The target is the RNA polymerase subunit sigma-24 from Cytophagales, or possibly one domain of it. The site is a helical surface where aromatic and aliphatic side chains lie among polar and charged ones.

Target sequence: MDEIQLWTAFQSGDEEAYTKLYQLHIRAMYRYGMSLVAASEAFVLDCVHDVFTEIWVKRTRLTTPTSVRHYLLKALKIRIIHLLERKEHPFQSLTETDYDALWTEPNDLELLEELEAVNSRKERLLRLIAQLPPRQQEALKLRFVENMNYNQIGDVMDVNHQSAKNLVFRAVEKLRGWVILPFLTFFIFFMNK

Starting nanobody: QVQLVESGGALVQPGGSLRLSCAASGFSFMILSMRWYRQAPGKEREWVAAIYDFGNIATYEDSVKGRFTISRDDARNTVYLQMNSLKPEDTAVYYCAAWGFFLGRYPAGAGPLFHWGQGTQVTVSS

Computed backbone of the complex, before any changes:
Amino acid sequence: MDEIQLWTAFQSGDEEAYTKLYQLHIRAMYRYGMSLVAASEAFVLDCVHDVFTEIWVKRTRLTTPTSVRHYLLKALKIRIIHLLERKEHPFQSLTETDYDALWTEPNDLELLEELEAVNSRKERLLRLIAQLPPRQQEALKLRFVENMNYNQIGDVMDVNHQSAKNLVFRAVEKLRGWVILPFLTFFIFFMNK
Amino acid sequence: QVQLVESGGALVQPGGSLRLSCAASGFSFMILSMRWYRQAPGKEREWVAAIYDFGNIATYEDSVKGRFTISRDDARNTVYLQMNSLKPEDTAVYYCAAWGFFLGRYPAGAGPLFHWGQGTQVTVSS
């Protein structure tokens, strides 16, 4: 049964289809939620469960999404942000906080130390991604881990298509600039002996 | 129907240990999280610990961290609360709760729900 068929069945009250949707999406939703905030695993899982409770309650009123997965990831993001904003006073919002402006670029030594802790190329790349500005990290993960196009990324991140493309482009350009750095440092060290 | 049966409550001395069990039964029930709550006399019911089906992730209320451990046995469809270094303040009726799906032919609208057990008494006194 394809995902749209599962969605339609779930809207009709099919509890097995609803459970299947949860099983199919829990891993991706957890992964994405954990990437959004420095919050506990329980907080993220409770948000996933809140999303599933809400869609169950509203099931007959929901439209059929073009992508069930992208709908659920966006719903999770909205739920996480809403709960974090309610914990802050009314005059501040996480969506208005420019966490990219608080970001500082790692220096060569910090990058080298980060990469020396891991042996696999995949783990090294993941460690480098974690050094990016937060919104660039999100855009990159949606593009290459979640396999979204720029329109889908824009929908999830609440930015237009061009802004989503620019975020991914900046992320890739920073990673390209960093990937060579450990080898250059290594060559300089050996050549100066 | 889903039934939750707690067991293992007893009278223990301060510093002692107990293991509570919560057996879930009922056809076609998928448990997504199992939780322990407690209610001391004259107080509101408070959350103690939770374990999730995804990744067996366990979380604890601050006052029990390091003393209590929640775990599950999927083969027996049972959740445990191992309580060590018990204090008089831990005296309460302990309730097991489950959040999950009915996977059988239950009445319409029976979607994901919190189910409660009847409780088991834990008393910590000399």
């Amino acid at each position: 049964m394809d995902e749209i068929q599962l969605w339609t069945a779930f809207q009709s009250g099919d509890e097995e289809a609803y459970t299947k949707l949860y099983q199919l999406h829990i891993r991706a939703m957890y992964r994405y939620g954990m990437s959004l905030v420095a919050a506990s695993e329980a907080f993220v899982l409770d948000c996933v469960h809140d999303v599933f409770t809400e869609i169950w309650v509203k099931r007959t009123r929901l439209t059929t999404p073009t992508s069930v997965r992208h709908y659920l990831l966006k719903a999770l993001k909205i739920r996480i942000i809403h709960l974090l904003e309610r914990k802050e006073h009314p005059f501040q919002s996480l969506t208005e906080t420019d966490y990219d402006a608080l970001w500082t670029e790692p220096n060569d030594l910090e990058l080298l130390e980060e990469l020396e802790a891991v042996n696999s190329r995949k783990e090294r790349l993941l460690r480098l991604i974690a050094q990016l500005p937060p919104r660039q990290q999100e855009a990159l993960k949606l593009r290459f881990v979640e396999n979204m196009n720029y329109n889908q990324i824009g929908d999830v991140m609440d930015v237009n298509h061009q802004s989503a493309k620019n975020l991914v482009f900046r992320a890739v350009e920073k990673l390209r600039g960093w990937v060579i750095l450990p080898f250059l440092t290594f060559f300089i060290f050996f050549m100066n002996k | 129907q889903v039934q939750l049966v707690e067991s293992g409550g007893a009278l223990v001395q301060p510093g002692g240990s107990l293991r509570l069990s919560c057996a879930a039964s009922g056809f076609s029930f998928m448990i997504l999280s199992m939780r322990w709550y407690r209610q001391a006399p004259g107080k509101e019911r408070e959350w103690v610990a939770a374990i999730y089906d995804f990744g067996n992730i366990a979380t604890y209320e601050d006052s029990v961290k390091g003393r209590f451990t929640i775990s599950r046995d999927d083969a027996r469809n049972t959740v445990y609360l191992q309580m060590n270094s018990l204090k008089p303040e831990d005296t309460a009726v302990y309730y097991c709760a489950a959040w999950g799906f009915f996977l059988g032919r239950y009445p319409a609208g029976a979607g994901p729900l919190f189910h409660w057990g009847q409780g088991t008494q834990v008393t910590v006194s000399s």

Structures and binding effects alike are computed here, not measured. Numbering is sequential along each chain, with no antibody scheme. Every replacement is in the nanobody and is compared with the parent sequence, the best design up to that step.

The first step is L32→Y in CDR1, where the leucine rests against target Y22 and H49. The variant is expected to be a weaker binder. It cannot be placed reliably on the target, perhaps because a ring is too bulky here.

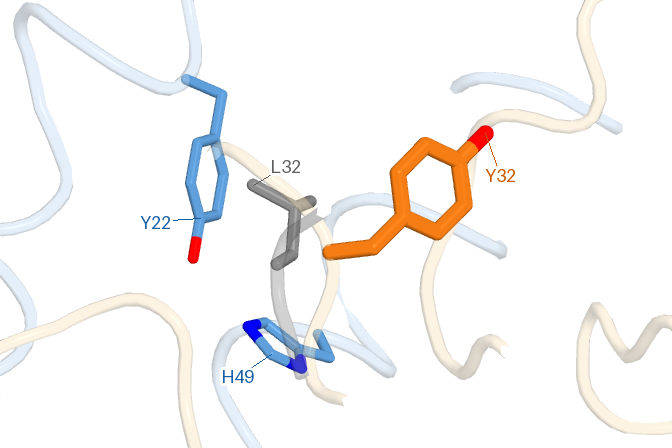
L32→Y, with the old side chain in gray, the new one in orange and target Y22 and H49 in blue. Each close-up shows one of several predicted models, with close polar atoms joined by dashes; some don't hold up in repeat predictions, and the text doesn't count them.

F29→P changes a CDR1 residue with no consistent target contact. This is expected to be a much stronger binder, and it becomes the parent sequence. The proline meets target T19, and its restricted backbone may hold the loop in a suitable shape.

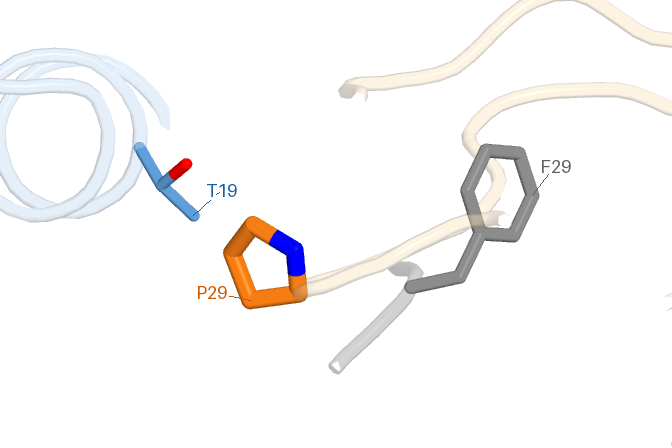
F29→P beside target T19.

In CDR3, F101→M replaces a ring lying against target Y18, T19 and Y22. Predicted binding is about the same, so F101 stays. The nanobody shifts, and methionine keeps target Y18 and Y22, with a backbone hydrogen bond to Y18 that may offset the lost T19 contact.

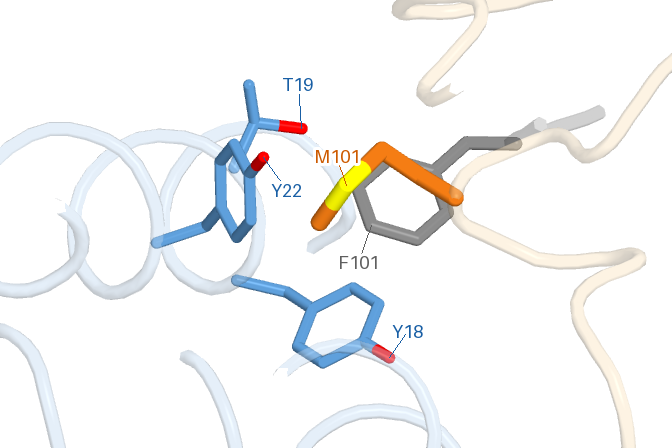
F101→M with target Y18, T19 and Y22, the old binder superposed on the new pose.

Next comes A110→Y/G111→V, at two CDR3 residues that graze target W56, the alanine also brushing V57. The variant is expected to bind about as well as the parent sequence, which is retained. In a shifted pose, the tyrosine finds no lasting partner and the valine only skims target T53, so the added bulk seems to go unused.

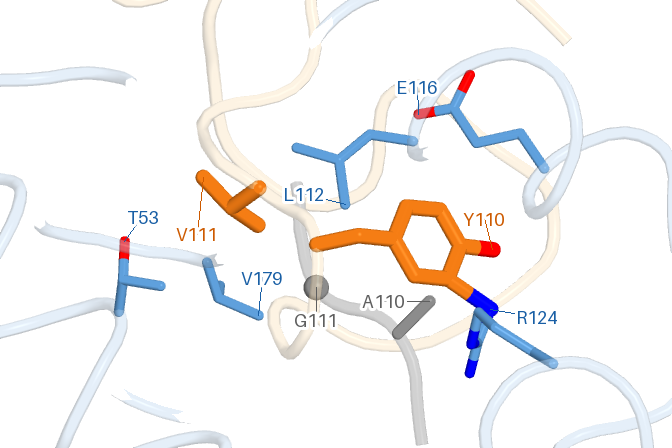
A110→Y/G111→V with target T53, L112, E116, R124 and V179, the old binder superposed on the new pose.

Y52→V/F101→N replaces two rings. In CDR2, Y52 contacts target A42, L45, D46 and H49 and hydrogen-bonds to D46, while F101 covers target Y18, T19 and Y22. A much weaker binder is expected, and no dependable pose emerges. Lost aromatic packing is a likely cause, though the two effects cannot be separated.

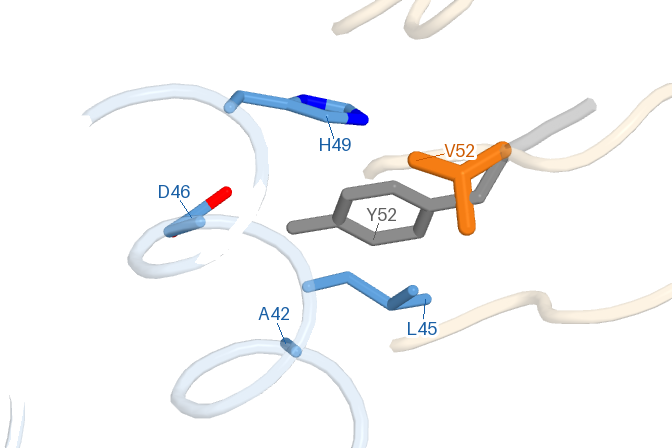
Y52→V overlaid on the earlier pose, with target A42, L45, D46 and H49.

F54→Q/G111→R alters the CDR2 ring that sits against target I26, R27, Y30 and L45, along with the glycine near target W56. The pair is expected to make a far weaker binder. Its placement is uncertain; glutamine may suit that largely nonpolar patch poorly, but the arginine could also contribute.

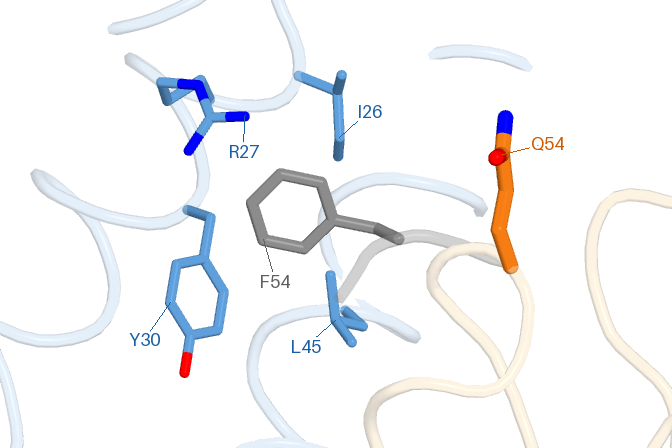
F54→Q overlaid on the earlier pose, with target I26, R27, Y30 and L45.

F54→D changes that same ring alone. Again the prediction is a much weaker binder with no reliable pose. Even with target R27 nearby, a short carboxylate probably cannot replace the ring's surface, and it is costly to strip of water.

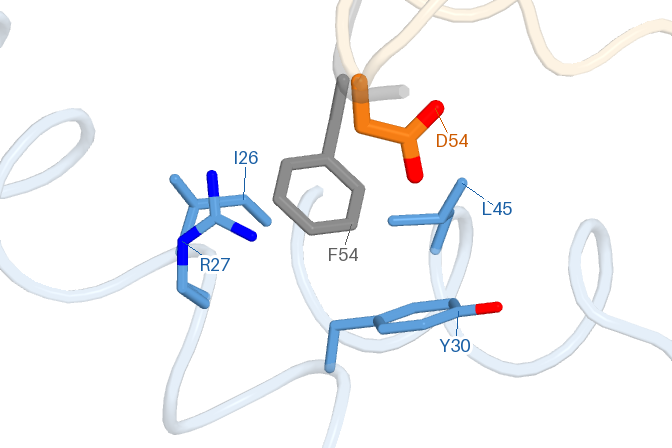
F54→D overlaid on the earlier pose, near target I26, R27, Y30 and L45.

L32→I puts an isomer in place of the leucine touching target Y22 and H49. It is expected to be a weaker binder. Both contacts survive in a shifted pose, so they do not explain the result; branching next to the backbone may fit less comfortably.

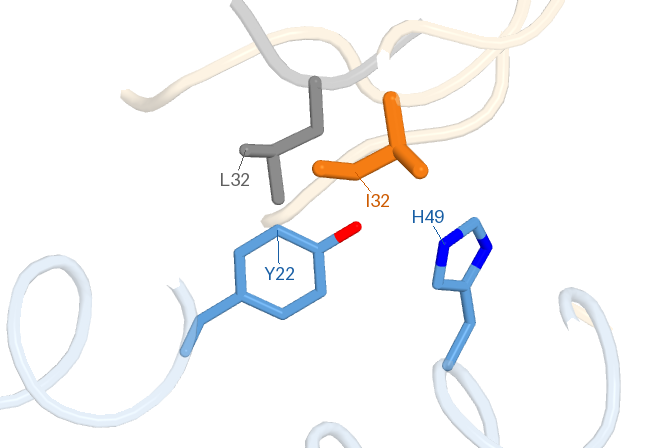
L32→I with target Y22 and H49.

L32→P replaces the same leucine against target Y22 and H49. The variant is expected to be a stronger binder and is carried forward. Proline keeps both partners as the pose shifts. Nanobody R35 now reaches target F91, while nanobody Y37 hydrogen-bonds to the F91 backbone and touches target L94. A compact, rigid residue may allow a seating that the larger side chains hinder.

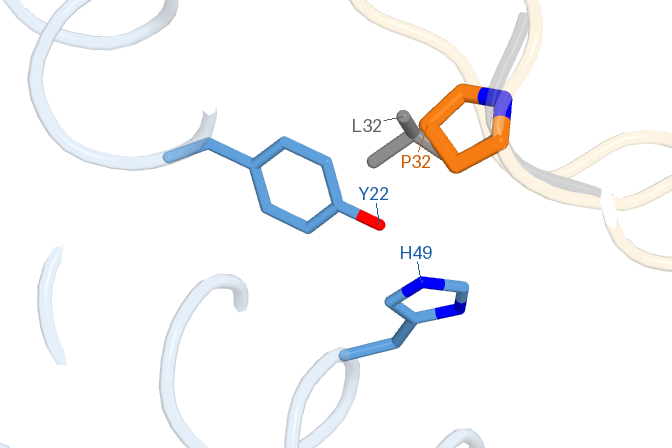
L32→P with target Y22 and H49, the old binder superposed on the new pose.

In CDR3, L103→R/P112→S changes a leucine that brushes target E15 and a proline now resting on target T53, W56 and V57. A stronger binder is expected, and both replacements join the parent sequence. The arginine has no stable contact and the serine only grazes target W56, but nanobody Y106 now lies against target E15. The loop may settle differently, though neither replacement can be credited alone.

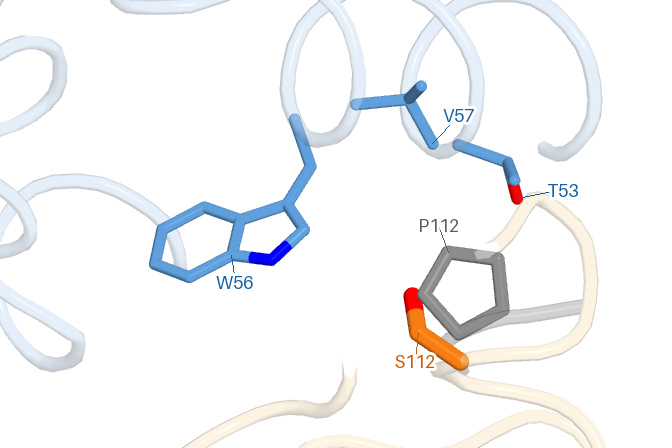
P112→S with target T53, W56 and V57.

I57→V/Y106→P involves a CDR2 contact with target E41 and the CDR3 tyrosine against target E15 and W56. This variant is expected to be a much weaker binder. Valine keeps target E41 and adds L45, whereas the proline makes no steady contact and nanobody P32 loses target H49. Losing the tyrosine is a plausible cause, but the step does not isolate it.

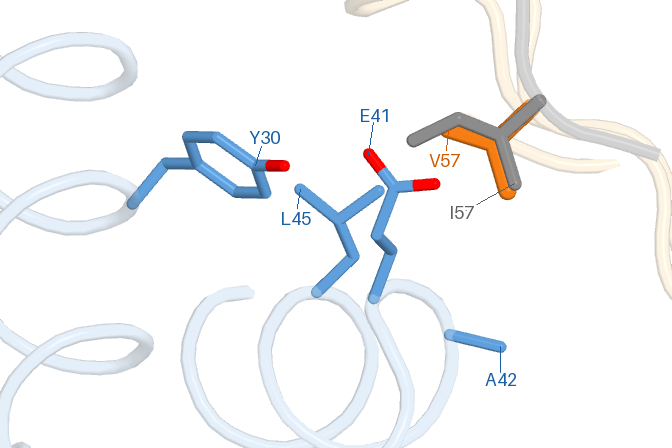
I57→V with target Y30, E41, A42 and L45.

F101→Y adds a hydroxyl to the ring against target Y18, T19 and Y22. Predicted binding is far weaker. The pose shifts and the tyrosine meets target T53 instead. Nanobody P29 loses target T19, M30 loses target Q23, and W99 loses its hydrogen bond to target T53. Since methionine is tolerated, this spot may have no room for a polar tip on the ring.

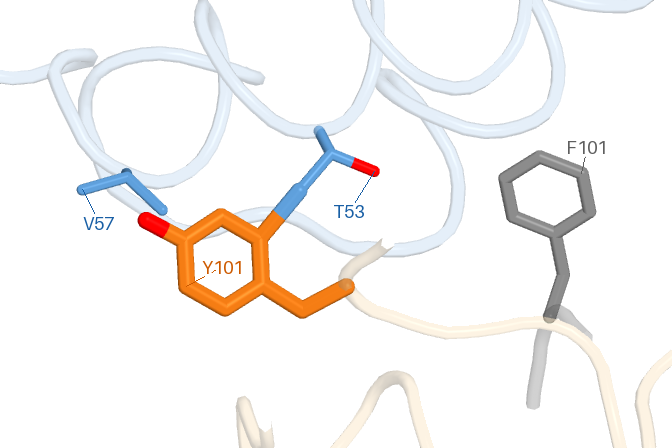
F101→Y with target T53 and V57, the old binder superposed on the new pose.

P29→F restores the starting residue where proline touches target T19. The result is expected to be a weaker binder. Phenylalanine now reaches target T19 and Q23, but nanobody M30 loses its contact with Q23. This suggests that proline's advantage lies in loop shape more than in touching T19.

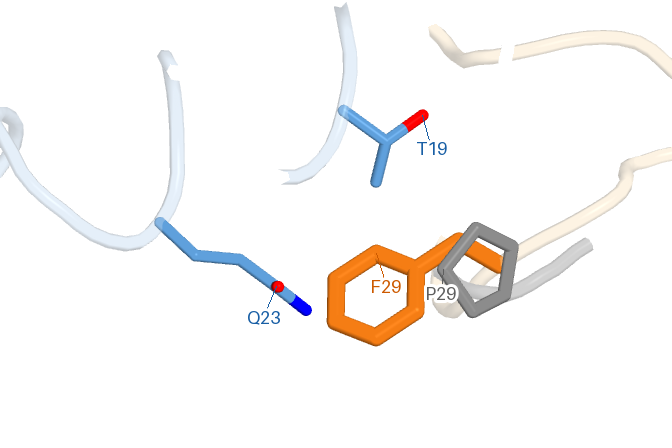
P29→F beside target T19 and Q23.

Y52→A trims the tyrosine spanning target A42, L45, D46 and H49 to a methyl group. It is expected to be a much weaker binder, with no trustworthy pose. As a single replacement, it points to the tyrosine itself, presumably both its packing and its hydrogen bond to target D46.

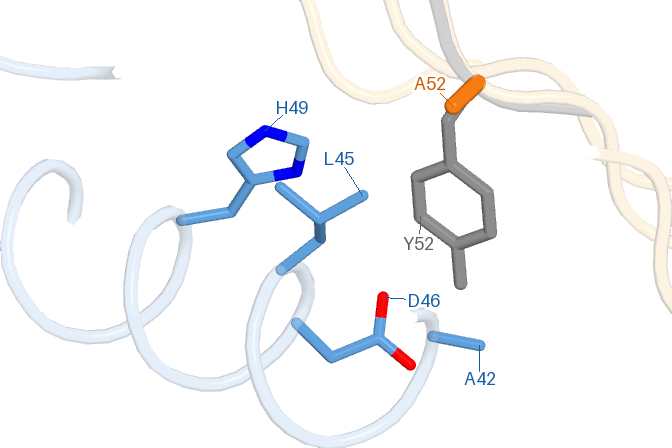
Y52→A overlaid on the earlier pose, with target A42, L45, D46 and H49.

F54→E/W99→Q replaces the ring on the target's I26 patch and a CDR3 tryptophan that contacts target Y22, H49 and F52 and hydrogen-bonds to T53. The expectation is a far weaker binder. No pose is convincing, probably because polar side chains replace two broad aromatic surfaces, although their shares are unknown.

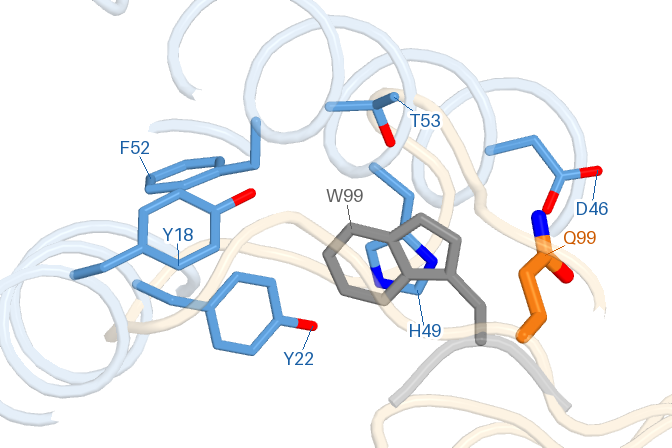
W99→Q overlaid on the earlier pose, with target Y18, Y22, D46, H49, F52 and T53.

P107→A changes a CDR3 proline in glancing contact with target W56. Expected binding is essentially unchanged, and the proline is kept. Alanine has no consistent partner, and nanobody Y106 loses target E15 and W56. Those contacts therefore seem dispensable, which cautions against blaming their loss for the I57→V/Y106→P result.

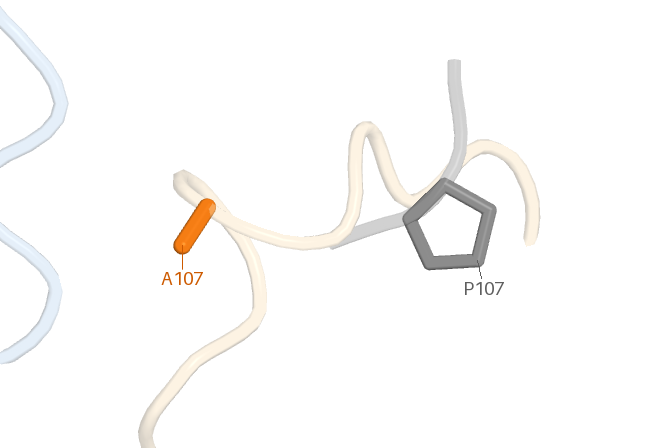
P107→A, the old binder superposed on the new pose, with no target residue close enough to draw.

W99→R puts a positive charge where the tryptophan meets target Y22, H49, F52 and T53. The variant is expected to be a weaker binder. In a shifted pose, arginine keeps target H49 and the T53 hydrogen bond and forms a salt bridge with target D50. Nanobody Y106 and L113 gain target T53 and Y99, respectively, but nanobody M30, P32 and F101 lose target Q23, Y22 and T19. The gains apparently do not repay the lost packing.

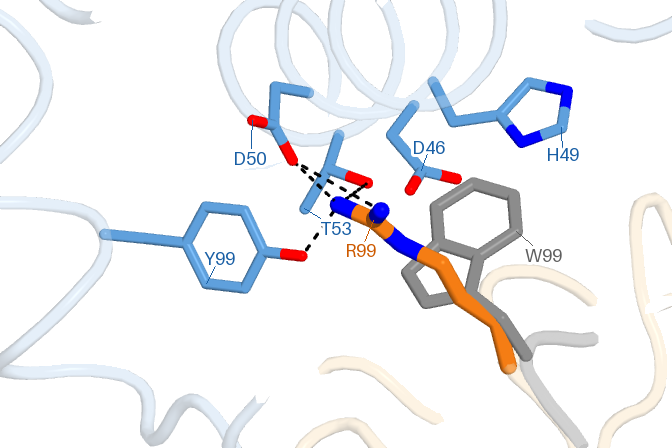
W99→R with target D46, H49, D50, T53 and Y99, the old binder superposed on the new pose.

The best design overall carries F29→P/L32→P/L103→R/P112→S. It is expected to be a much stronger binder than the start, and its interface is predicted with confidence.

Final nanobody: QVQLVESGGALVQPGGSLRLSCAASGFSPMIPSMRWYRQAPGKEREWVAAIYDFGNIATYEDSVKGRFTISRDDARNTVYLQMNSLKPEDTAVYYCAAWGFFRGRYPAGAGSLFHWGQGTQVTVSS

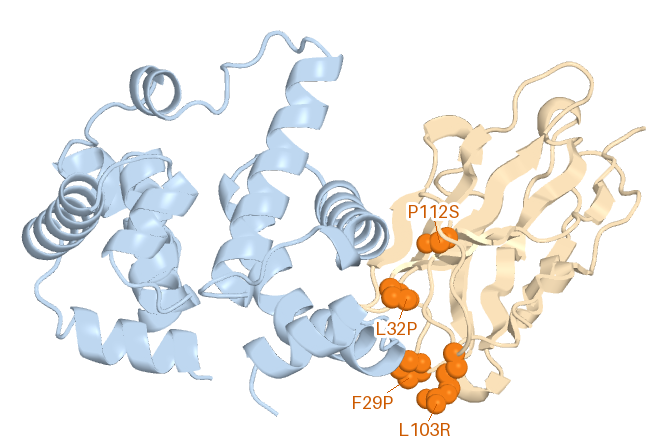
The final complex, with the target in pale blue, the nanobody in pale orange and side chains that differ from the start as orange spheres.

The predictions favor a nanobody that lays aromatic side chains across these helices. In CDR2, that means Y52 against target L45 and H49, hydrogen-bonded to target D46, and F54 against target I26, R27, Y30 and L45. Nanobody R35 adds a salt bridge to the same aspartate, though no step tests it. In CDR3, W99 covers target Y22, H49 and F52, while position 101 suits a nonpolar side chain, phenylalanine or methionine, against target Y18 and Y22. In CDR1, proline is preferred at both 29 and 32, and at the CDR3 margin R103 and S112 are favored as a pair.

The predictions disfavor a small residue at nanobody position 52, an acid at 54, arginine at 99, tyrosine at 101, tyrosine or isoleucine at 32, and V57 combined with P106. Extra bulk at 110 and 111 brings no computed gain. Keeping the aromatic core seated appears to matter more than adding contacts around it.